# Shaping a nanobody against ferrous iron transport protein A

An aspartate sits in a surface loop of the target, with another aspartate two places away on either side. Near this acidic loop lie a proline and tryptophan pair and a set of strands bearing both oily and polar side chains. Together they form the site studied here, on ferrous iron transport protein A from an Actinomycetes bacterium.

Target sequence: MTISIGSRVKVRRDPDFGPGPWPAEPTATVIGPPQVVEGRNGALTTYWVEFDEPQTDADGDGPYATSQVLEKYLELEGA

The binder is a nanobody, a single antibody domain with binding loops called CDR1, CDR2 and CDR3.

Starting binder sequence: EVQLVESGGGLVQAGGSLGLSCSASGLTFSLYNFGWYRQAPGKQREFVARIFGEVTIVYADTVKGRFTISRDNAKNTVYLQMNSLKPEDTAVYYCSSSRAGLERYWGQGTLVTVSS

Folding the sequences together gives this model.
């Protein structure tokens, strides 16, 4: 599935990595085309997103305005 | 024993490129987040880039578009490709690893000097 630029998403956390990086599961806008990267079990699709509010990660680093995020952690708003 | 070993530092002229590597041992590599930090003389250590899990990435604004973080789980190695280097990129670069609920680990650092 291809997510369009401008799509509104919630960025879900990965429970296998504890609370982070985004424990609040923030809302964001997709700002770029899909990019494919090599994952442990084959190719993975990612997107760059811009957060509605800059995010601080679980180690206290940040704030970050944007991040590259796996498609599987993006929940489309209104889908 | 967890060990992170950086390599690839050196002297490079402004506008040049340099690739850093961080070899990790003593951990299950695929379960860790990794990052690059740097410390110039007389300054505090600053964030450069992080990769969370397999592919979630953030960059400091000062390096965005010029630096690329990546990981190779088969080689237990994290990379930082640095392009369009500037004298202000001169620093000791540190690799770091983290996992929720566990201590954060640091390498010994590798020196990058960018001359004008």
């Amino acid at each position: 599935m291809t997510i369009s630029i401008g799509s509104r998403v919630k960025v879900r956390r990965d429970p296998d990595f504890g609370p982070g990086p985004w424990p609040a599961e923030p809302t964001a806008t997709v700002i770029g085309p899909p990019q494919v990267v090599e994952g442990r079990n084959g190719a993975l699709t990612t997107y760059w997103v811009e957060f509605d509010e800059p995010q601080t990660d679980a180690d206290g680093d940040g704030p970050y305005a944007t991040s590259q995020v796996l498609e599987k952690y993006l929940e489309l708003e209104g889908a | 024993e967890v060990q992170l070993v950086e390599s690839g530092g050196g002297l490079v002229q402004a506008g040049g490129s340099l690739g850093l590597s961080c070899s990790a041992s003593g951990l299950t590599f695929s379960l860790y987040n990794f990052g690059w930090y740097r410390q110039a003389p007389g300054k505090q250590r600053e964030f450069v880039a992080r990769i969370f899990g397999e592919v979630t990435i953030v960059y400091a604004d000062t390096v965005k578009g010029r630096f690329t973080i990546s990981r190779d789980n088969a080689k237990n190695t994290v990379y930082l490709q640095m392009n369009s280097l500037k004298p202000e990129d001169t620093a000791v670069y540190y690799c770091s690893s983290s996992r929720a609920g566990l201590e954060r680990y640091w390498g010994q650092g590798t020196l990058v000097t960018v001359s004008s």

All structures and outcomes here come from computation, and none has been measured in an experiment. Residues are numbered sequentially along each chain, without an antibody numbering scheme. Each step edits the parent, meaning the best design so far, and is compared with it.

## Step 1: Y59->L

Binder Y59, in CDR2, packs against target W48. Does predicted binding rise with leucine here?

Result: Yes, it rises, and Y59->L is carried forward. Leucine packs against the same tryptophan. A compact, oily side chain may fit there more comfortably, but the contacts alone do not explain the gain.

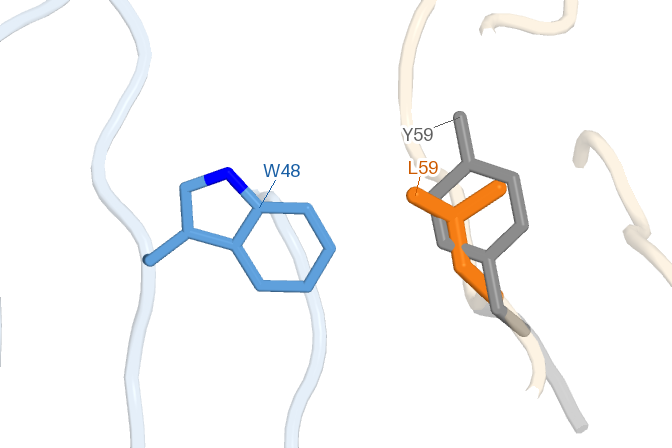
Y59->L beside target W48, with the old side chain gray, the new one orange and target residues blue, as in all the close-ups. The close-ups each come from a single predicted structure, whose polar contacts are dashed; a bond that most other predictions lack is treated as absent in the text.

## Step 2: L31->G

Binder L31, in CDR1, only grazes target F17. Does removing its side chain make the modelled binding better?

Result: No, it stays about the same, and the parent is kept. Glycine is just as marginal a neighbor of F17, so the leucine probably contributes little.

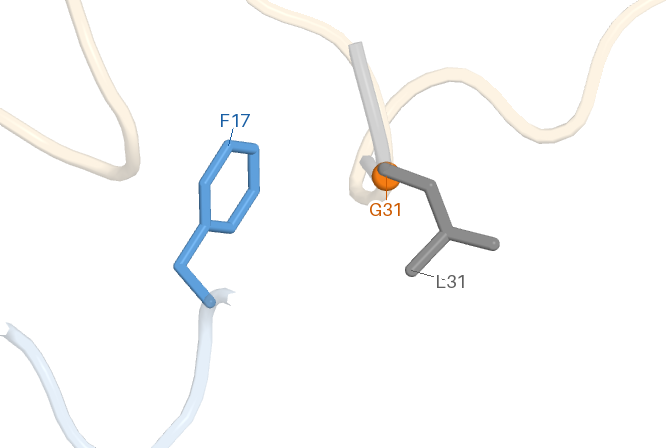
L31->G near target F17.

## Step 3: S98->L

Binder S98, in CDR3, hydrogen bonds to target D59, the central aspartate of the acidic loop. What does leucine do to the interaction?

Result: It loosens the predicted interaction, so serine stays. Leucine merely brushes target D59 and D61. Having no hydroxyl, it cannot replace the hydrogen bond, and an oily group is likely a poor neighbor for these charges.

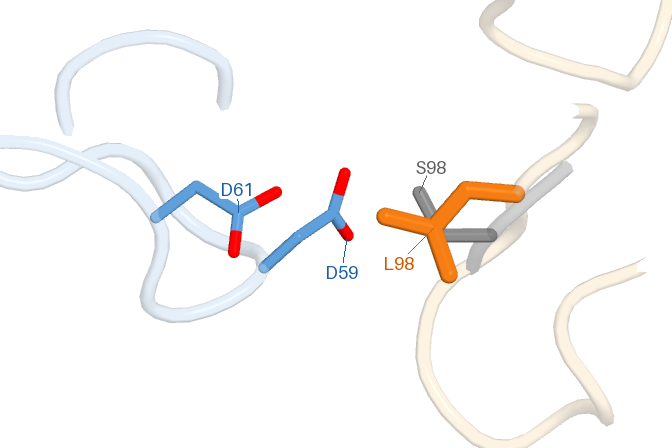
S98->L near target D59 and D61.

## Step 4: V55->F

Binder V55, in CDR2, rests on target V37, L44 and L70. If we swap in phenylalanine, does the binder hold on any differently?

Result: Yes, it is predicted to hold on better, and V55->F joins the parent. The ring packs on target V37, T46, Q68 and L70, probably covering this strand surface more fully than valine can.

Its neighbors adjust too. Binder T56 now packs on target P21 and W22, while binder E54 leaves target G39 and forms a salt bridge, a pairing of opposite charges, with target K72.

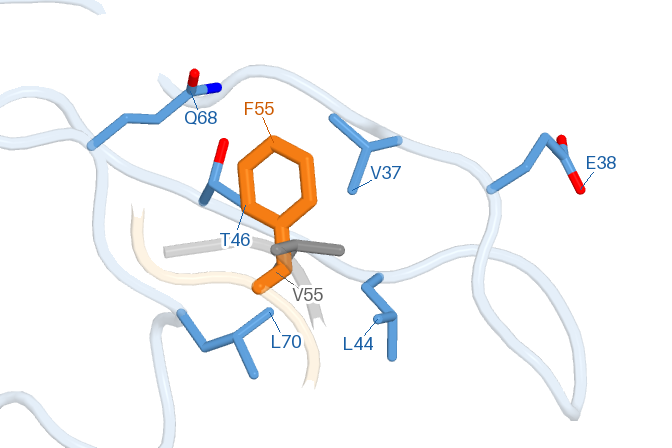
V55->F among target V37, L44, T46, Q68 and L70.

## Step 5: F52->Y + I57->F

In CDR2, binder F52 packs on target P21, W22 and D57. Binder I57 packs on target Q68, and its backbone hydrogen bonds to target S67 and the Q68 backbone. Is binding impaired by this pair of edits?

Result: Yes, predicted binding is severely impaired, and both are dropped. Each new residue keeps the old contacts, and Y52 even adds a hydrogen bond to target D57. However, binder F55 shifts from target T46 toward E38 and G39, and binder E54 loses target L44 and K72. The added bulk may displace the loop, though neither edit can be singled out.

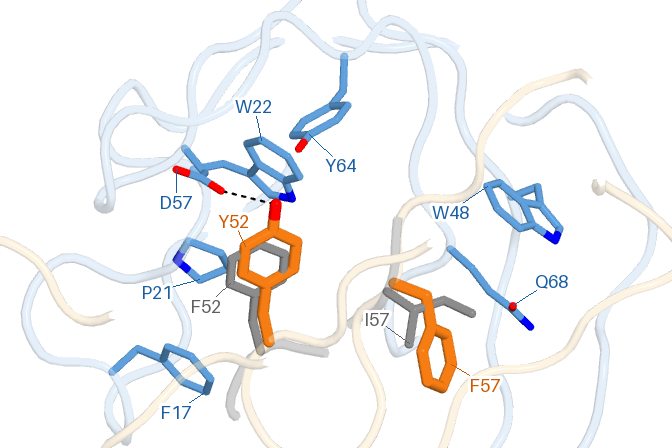
F52->Y + I57->F with target residues including P21, W22, D57 and Q68.

## Step 6: F55->Y

Binder F55 lies across target V37, T46, Q68 and L70. With a hydroxyl added to its ring, would you call the binder stronger or weaker?

Result: Neither; predicted binding is comparable, and phenylalanine stays. Tyrosine covers the same residues, suggesting that the ring does the work and the hydroxyl is simply tolerated.

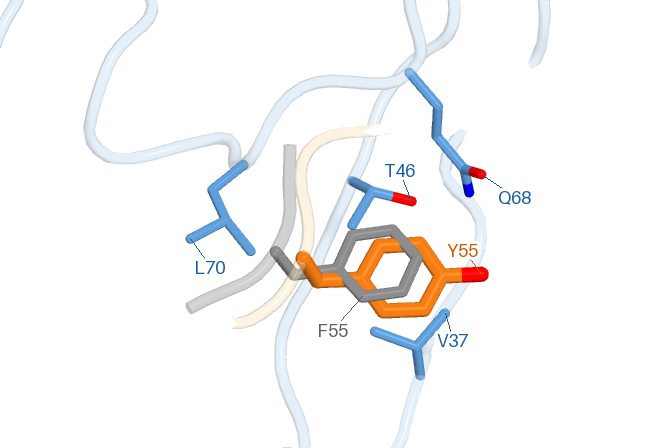
F55->Y against target V37, T46, Q68 and L70.

## Step 7: S30->P + R104->V

Binder S30, in CDR1, lightly touches target F17, while binder R104, in CDR3, forms a salt bridge with target D61. Does computed binding rise after these edits?

Result: No, it falls, and the parent is unchanged. P30 just skims target R40, and V104 has no lasting contact with the target, although the backbone of binder G101 gains a hydrogen bond to target D59. The lost charge pair is a plausible cause, but the proline may also matter.

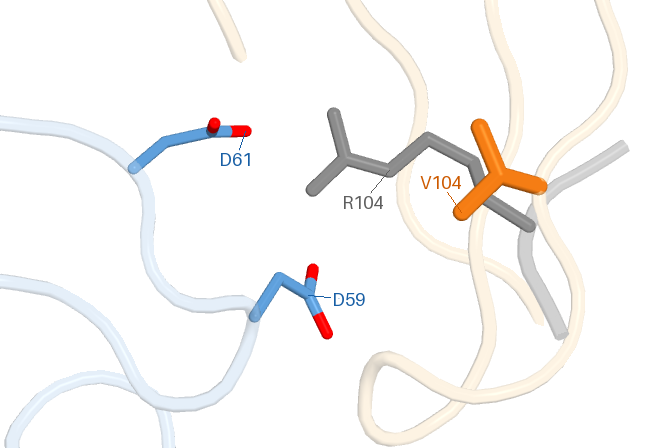
R104->V near target D59 and D61.

## Step 8: F52->I

Binder F52 sits against target P21, W22 and D57. Does isoleucine make the nanobody bind better?

Result: No, predicted binding is about level, so the edit is not adopted. Isoleucine reaches the same residues, and binder R50 adds packing on target D61. This position seems able to do without an aromatic ring when another hydrophobic group fills in.

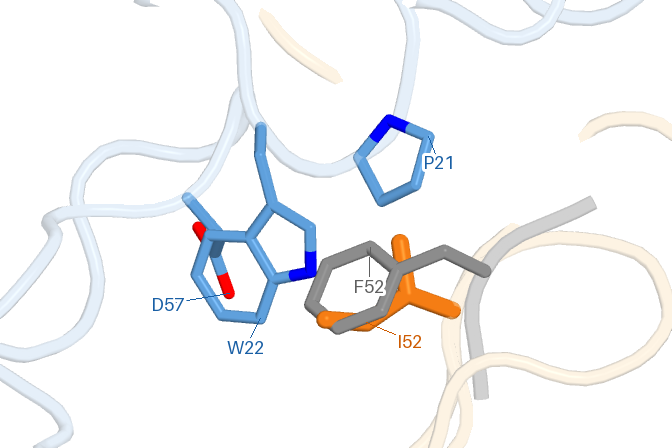
F52->I beside target P21, W22 and D57.

## Step 9: L31->R

Binder L31 makes only glancing contact with target F17. What does a long, positive side chain here do to the interaction?

Result: Nothing notable; the modelled interaction holds, and leucine stays. Arginine hardly meets F17 either, as fits a position on the fringe. Elsewhere, binder I57 gains packing on target W48, and the salt bridge from binder E54 to target K72 disappears, so that bridge may be dispensable.

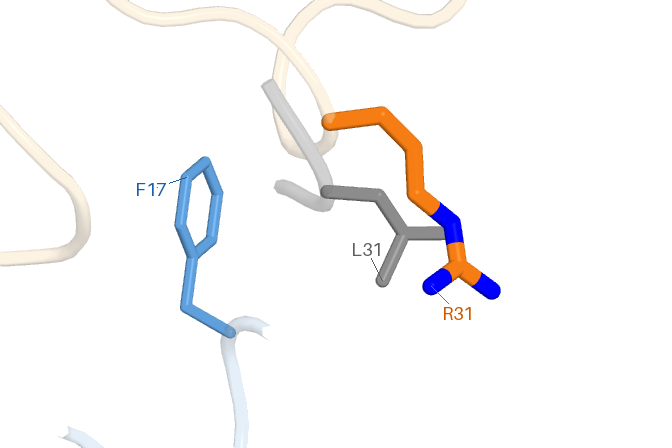
L31->R near target F17.

## Step 10: F52->R

Binder F52 packs on target P21 and W22, and also on the acidic D57. With arginine in its place, does the binder hold on any differently?

Result: Yes, the predicted hold is far weaker, and the edit is discarded. The variant has no reliable modelled position on the target, so its contacts cannot be read. One possibility is that a long, charged side chain suits the proline and tryptophan poorly and crowds the positive binder R50 nearby.

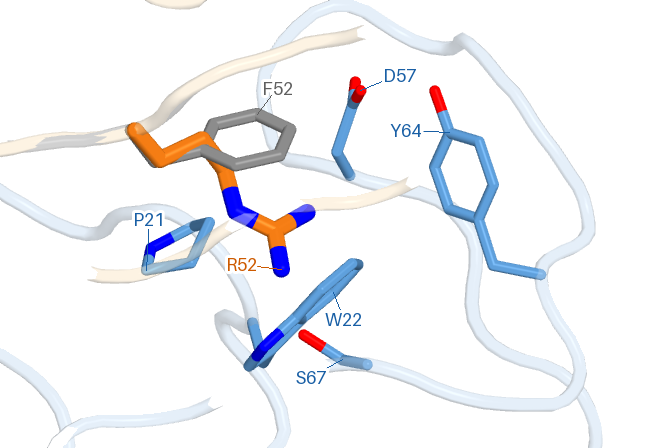
F52->R laid onto the parent's pose, with target P21, W22, D57, Y64 and S67.

## Step 11: T56->S

Binder T56, in CDR2, packs on target P21 and W22. Serine keeps its hydroxyl but lacks its methyl group. Is binding impaired?

Result: Yes, it is computed to be impaired, and threonine remains. Serine loses that packing and comes only faintly into contact with target Q68 and V69. The methyl group probably supplies the fit against the two rings.

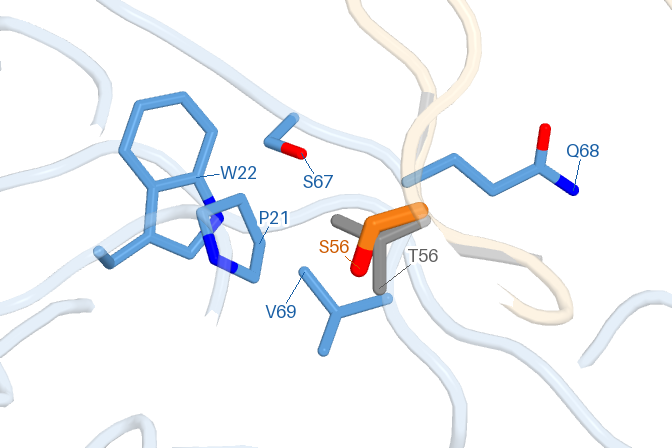
T56->S among target P21, W22, Q68 and V69.

## Step 12: E54->D + T56->A

Binder E54, in CDR2, packs on target L44 and L70 and pairs with target K72. Binder T56 leans on target P21 and W22. Would shortening both give a stronger or weaker binder?

Result: Much weaker in the prediction, and neither edit is kept. D54 trades the glutamate's contacts for a hydrogen bond to target Y73, and A56 retains P21 but not W22. Step 11 suggests that trimming T56 accounts for part of the loss; the cost of E54->D alone is unknown.

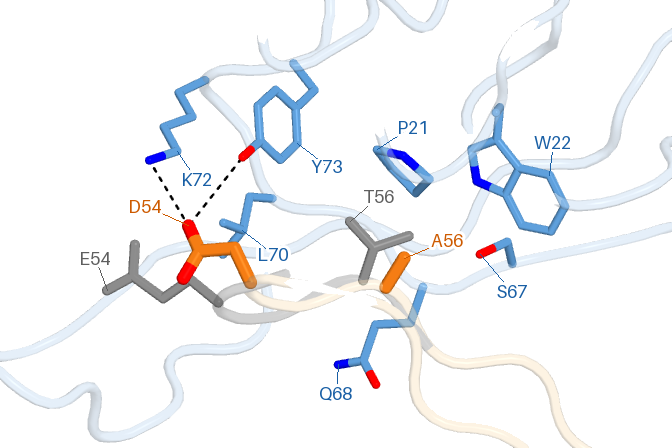
E54->D + T56->A with target P21, W22, L70, K72 and Y73.

## Step 13: F52->L + F55->V

Binder F52 contacts target P21, W22 and D57, and binder F55 covers target V37, T46, Q68 and L70. Does predicted binding rise when both rings are replaced?

Result: No, it falls, and the parent stands. L52 keeps target P21 and D57, while V55 returns to target V37, L44 and L70. Binder T56 also loses target W22. Reversing step 4 could be enough to explain the decline, so this says little about leucine at 52.

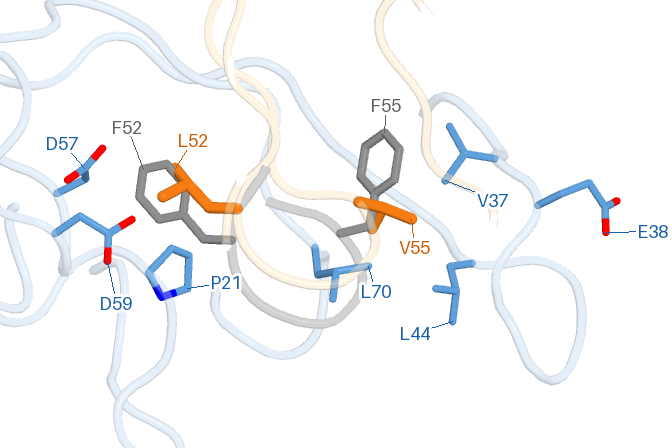
F52->L + F55->V with target P21, V37, L44, D57 and L70.

## Step 14: F55->V + I57->T

Binder F55 and I57 both pack on target Q68, and F55 extends over target V37, T46 and L70. Do valine and threonine make for better binding?

Result: No, the variant is predicted to bind far worse and is set aside. V55 touches target V37, L44, T46 and L70 but misses Q68. T57 preserves the backbone hydrogen bonds, yet hydrogen bonds to Q68 instead of packing on it. Losing the packing on Q68 from both positions may compound the cost, though I57->T is not tested alone.

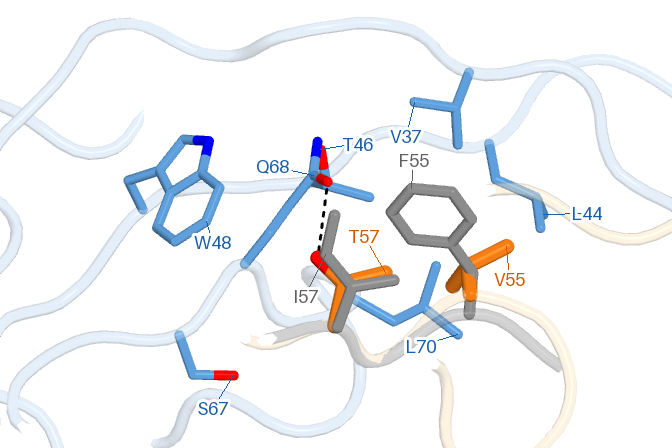
F55->V + I57->T with target V37, L44, T46, S67, Q68 and L70.

## Step 15: R104->Y

Binder R104 pairs its positive charge with target D61. What does tyrosine do to the interaction?

Result: It loosens the computed interaction, so arginine stays. Y104 hydrogen bonds to target D61 and the backbone of target D59, and the backbone of binder G101 also bonds to D59. These neutral bonds apparently cannot make up for a salt bridge at so acidic a loop.

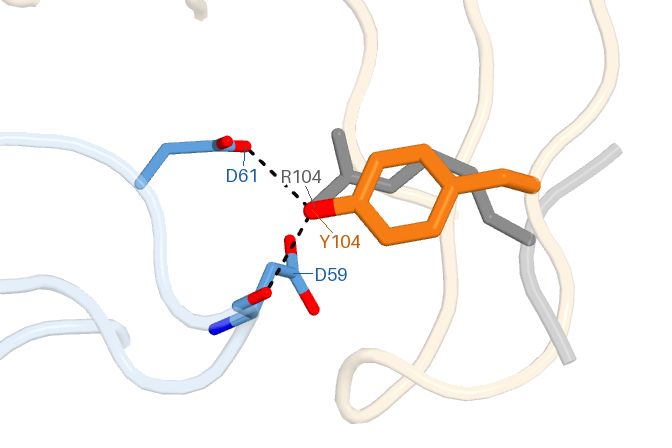
R104->Y beside target D59 and D61.

## Step 16: L31->N + F55->L

Binder L31 sits at the edge of target F17, and binder F55 packs on target V37, T46, Q68 and L70. If we swap in this pair, does the hold change?

Result: Yes, the modelled binder loses some hold, and the pair is dropped. N31 remains peripheral. L55 packs on target V37, L44 and L70, missing T46 and Q68. Since other edits at 31 make little difference, the missing ring is the likelier cause.

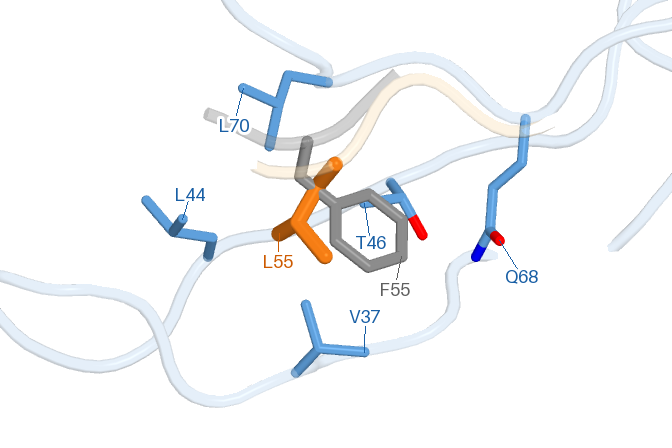
F55->L among target V37, L44, T46, Q68 and L70.

## Step 17: Y32->W + R50->E

Binder Y32, in CDR1, scarcely touches target F17. Binder R50, in CDR2, forms salt bridges with target D57, D59 and D61. Is binding impaired by these edits?

Result: Yes, predicted binding is heavily impaired, and the parent is retained. The variant cannot be placed on the target with confidence. A negative glutamate facing the aspartates would be expected to repel them, although a contribution from the tryptophan cannot be excluded.

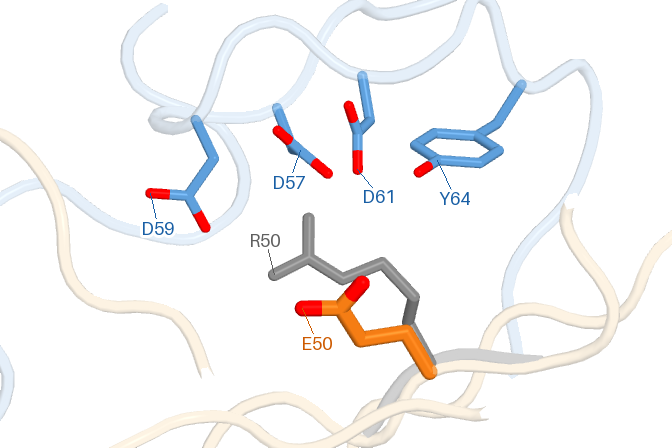
R50->E laid onto the parent's pose, with target D57, D59, D61 and Y64.

## Step 18: F55->L + R104->Q

Binder F55 spans target V37, T46, Q68 and L70, while binder R104 pairs with target D61. Would you expect these edits to give a stronger or weaker binder?

Result: Weaker, as computed, and neither is carried forward. L55 again settles on target V37, L44 and L70, and Q104 finds no stable partner. Both the ring and the charge look useful from earlier steps, but their shares of this loss cannot be separated.

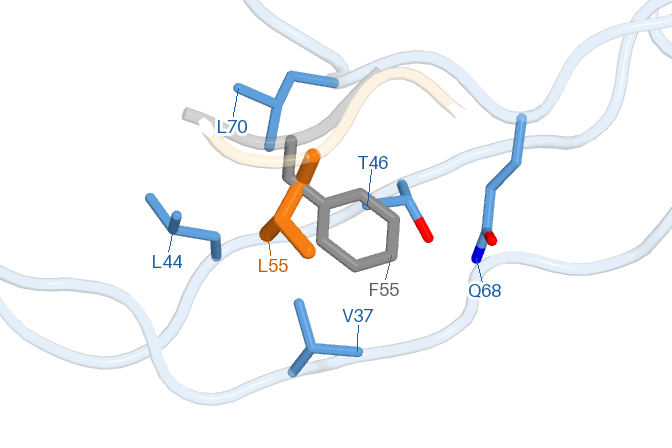
F55->L with target V37, L44, T46, Q68 and L70.

## Step 19: R50->K + F52->L

Binder R50 forms salt bridges with target D57, D59 and D61, and binder F52 packs on target P21, W22 and D57. Does predicted binding rise with lysine and leucine?

Result: Yes, it rises, and both edits are kept. K50 maintains the salt bridges. L52 packs on P21 and D57 but no longer on W22, and binder E54 loses its bridge to target K72. The slimmer pair may fit the acidic loop better, but the contacts do not account for the gain, and neither edit can claim it alone.

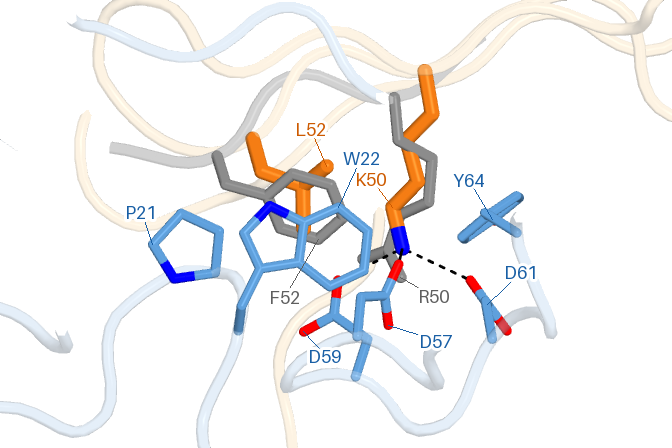
R50->K + F52->L with target P21, W22, D57, D59 and D61.

## What this target wants from a binder

The best design overall carries R50->K + F52->L + V55->F + Y59->L, all in CDR2. Its modelled interface is confident, and it is predicted to bind far better than the starting nanobody.

Final binder sequence: EVQLVESGGGLVQAGGSLGLSCSASGLTFSLYNFGWYRQAPGKQREFVAKILGEFTIVLADTVKGRFTISRDNAKNTVYLQMNSLKPEDTAVYYCSSSRAGLERYWGQGTLVTVSS

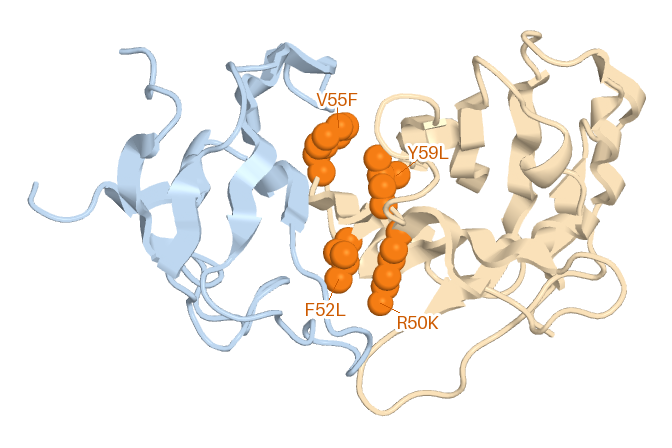
The final complex, with the target pale blue, the binder pale orange and the side chains that differ from the start shown as orange spheres.

At the target's acidic loop, the predictions favor positive charge and hydrogen bond donors. Binder K50 meets target D57, D59 and D61, binder R104 pairs with D61, and a small hydroxyl side chain at binder 98 bonds to D59. Binder N33 and the backbone of binder A100 also bond to D59.

Across the target's strands, they favor an aromatic ring at binder 55, either phenylalanine or tyrosine, and leucine at binder 59 against target W48. Binder I57 supplies backbone hydrogen bonds and packing at target S67 and Q68, and both variants that replace it fare poorly, though each has another edit. Around target P21 and W22, the predictions favor threonine at binder 56 and a hydrophobic side chain at binder 52. Binder 31 tolerates very different residues, and the salt bridge to target K72 appears optional.

The predictions argue against arginine at binder 52, leucine at 98, trimming 56, removing the ring at 55 or the charge at 104, and probably any negative charge at 50.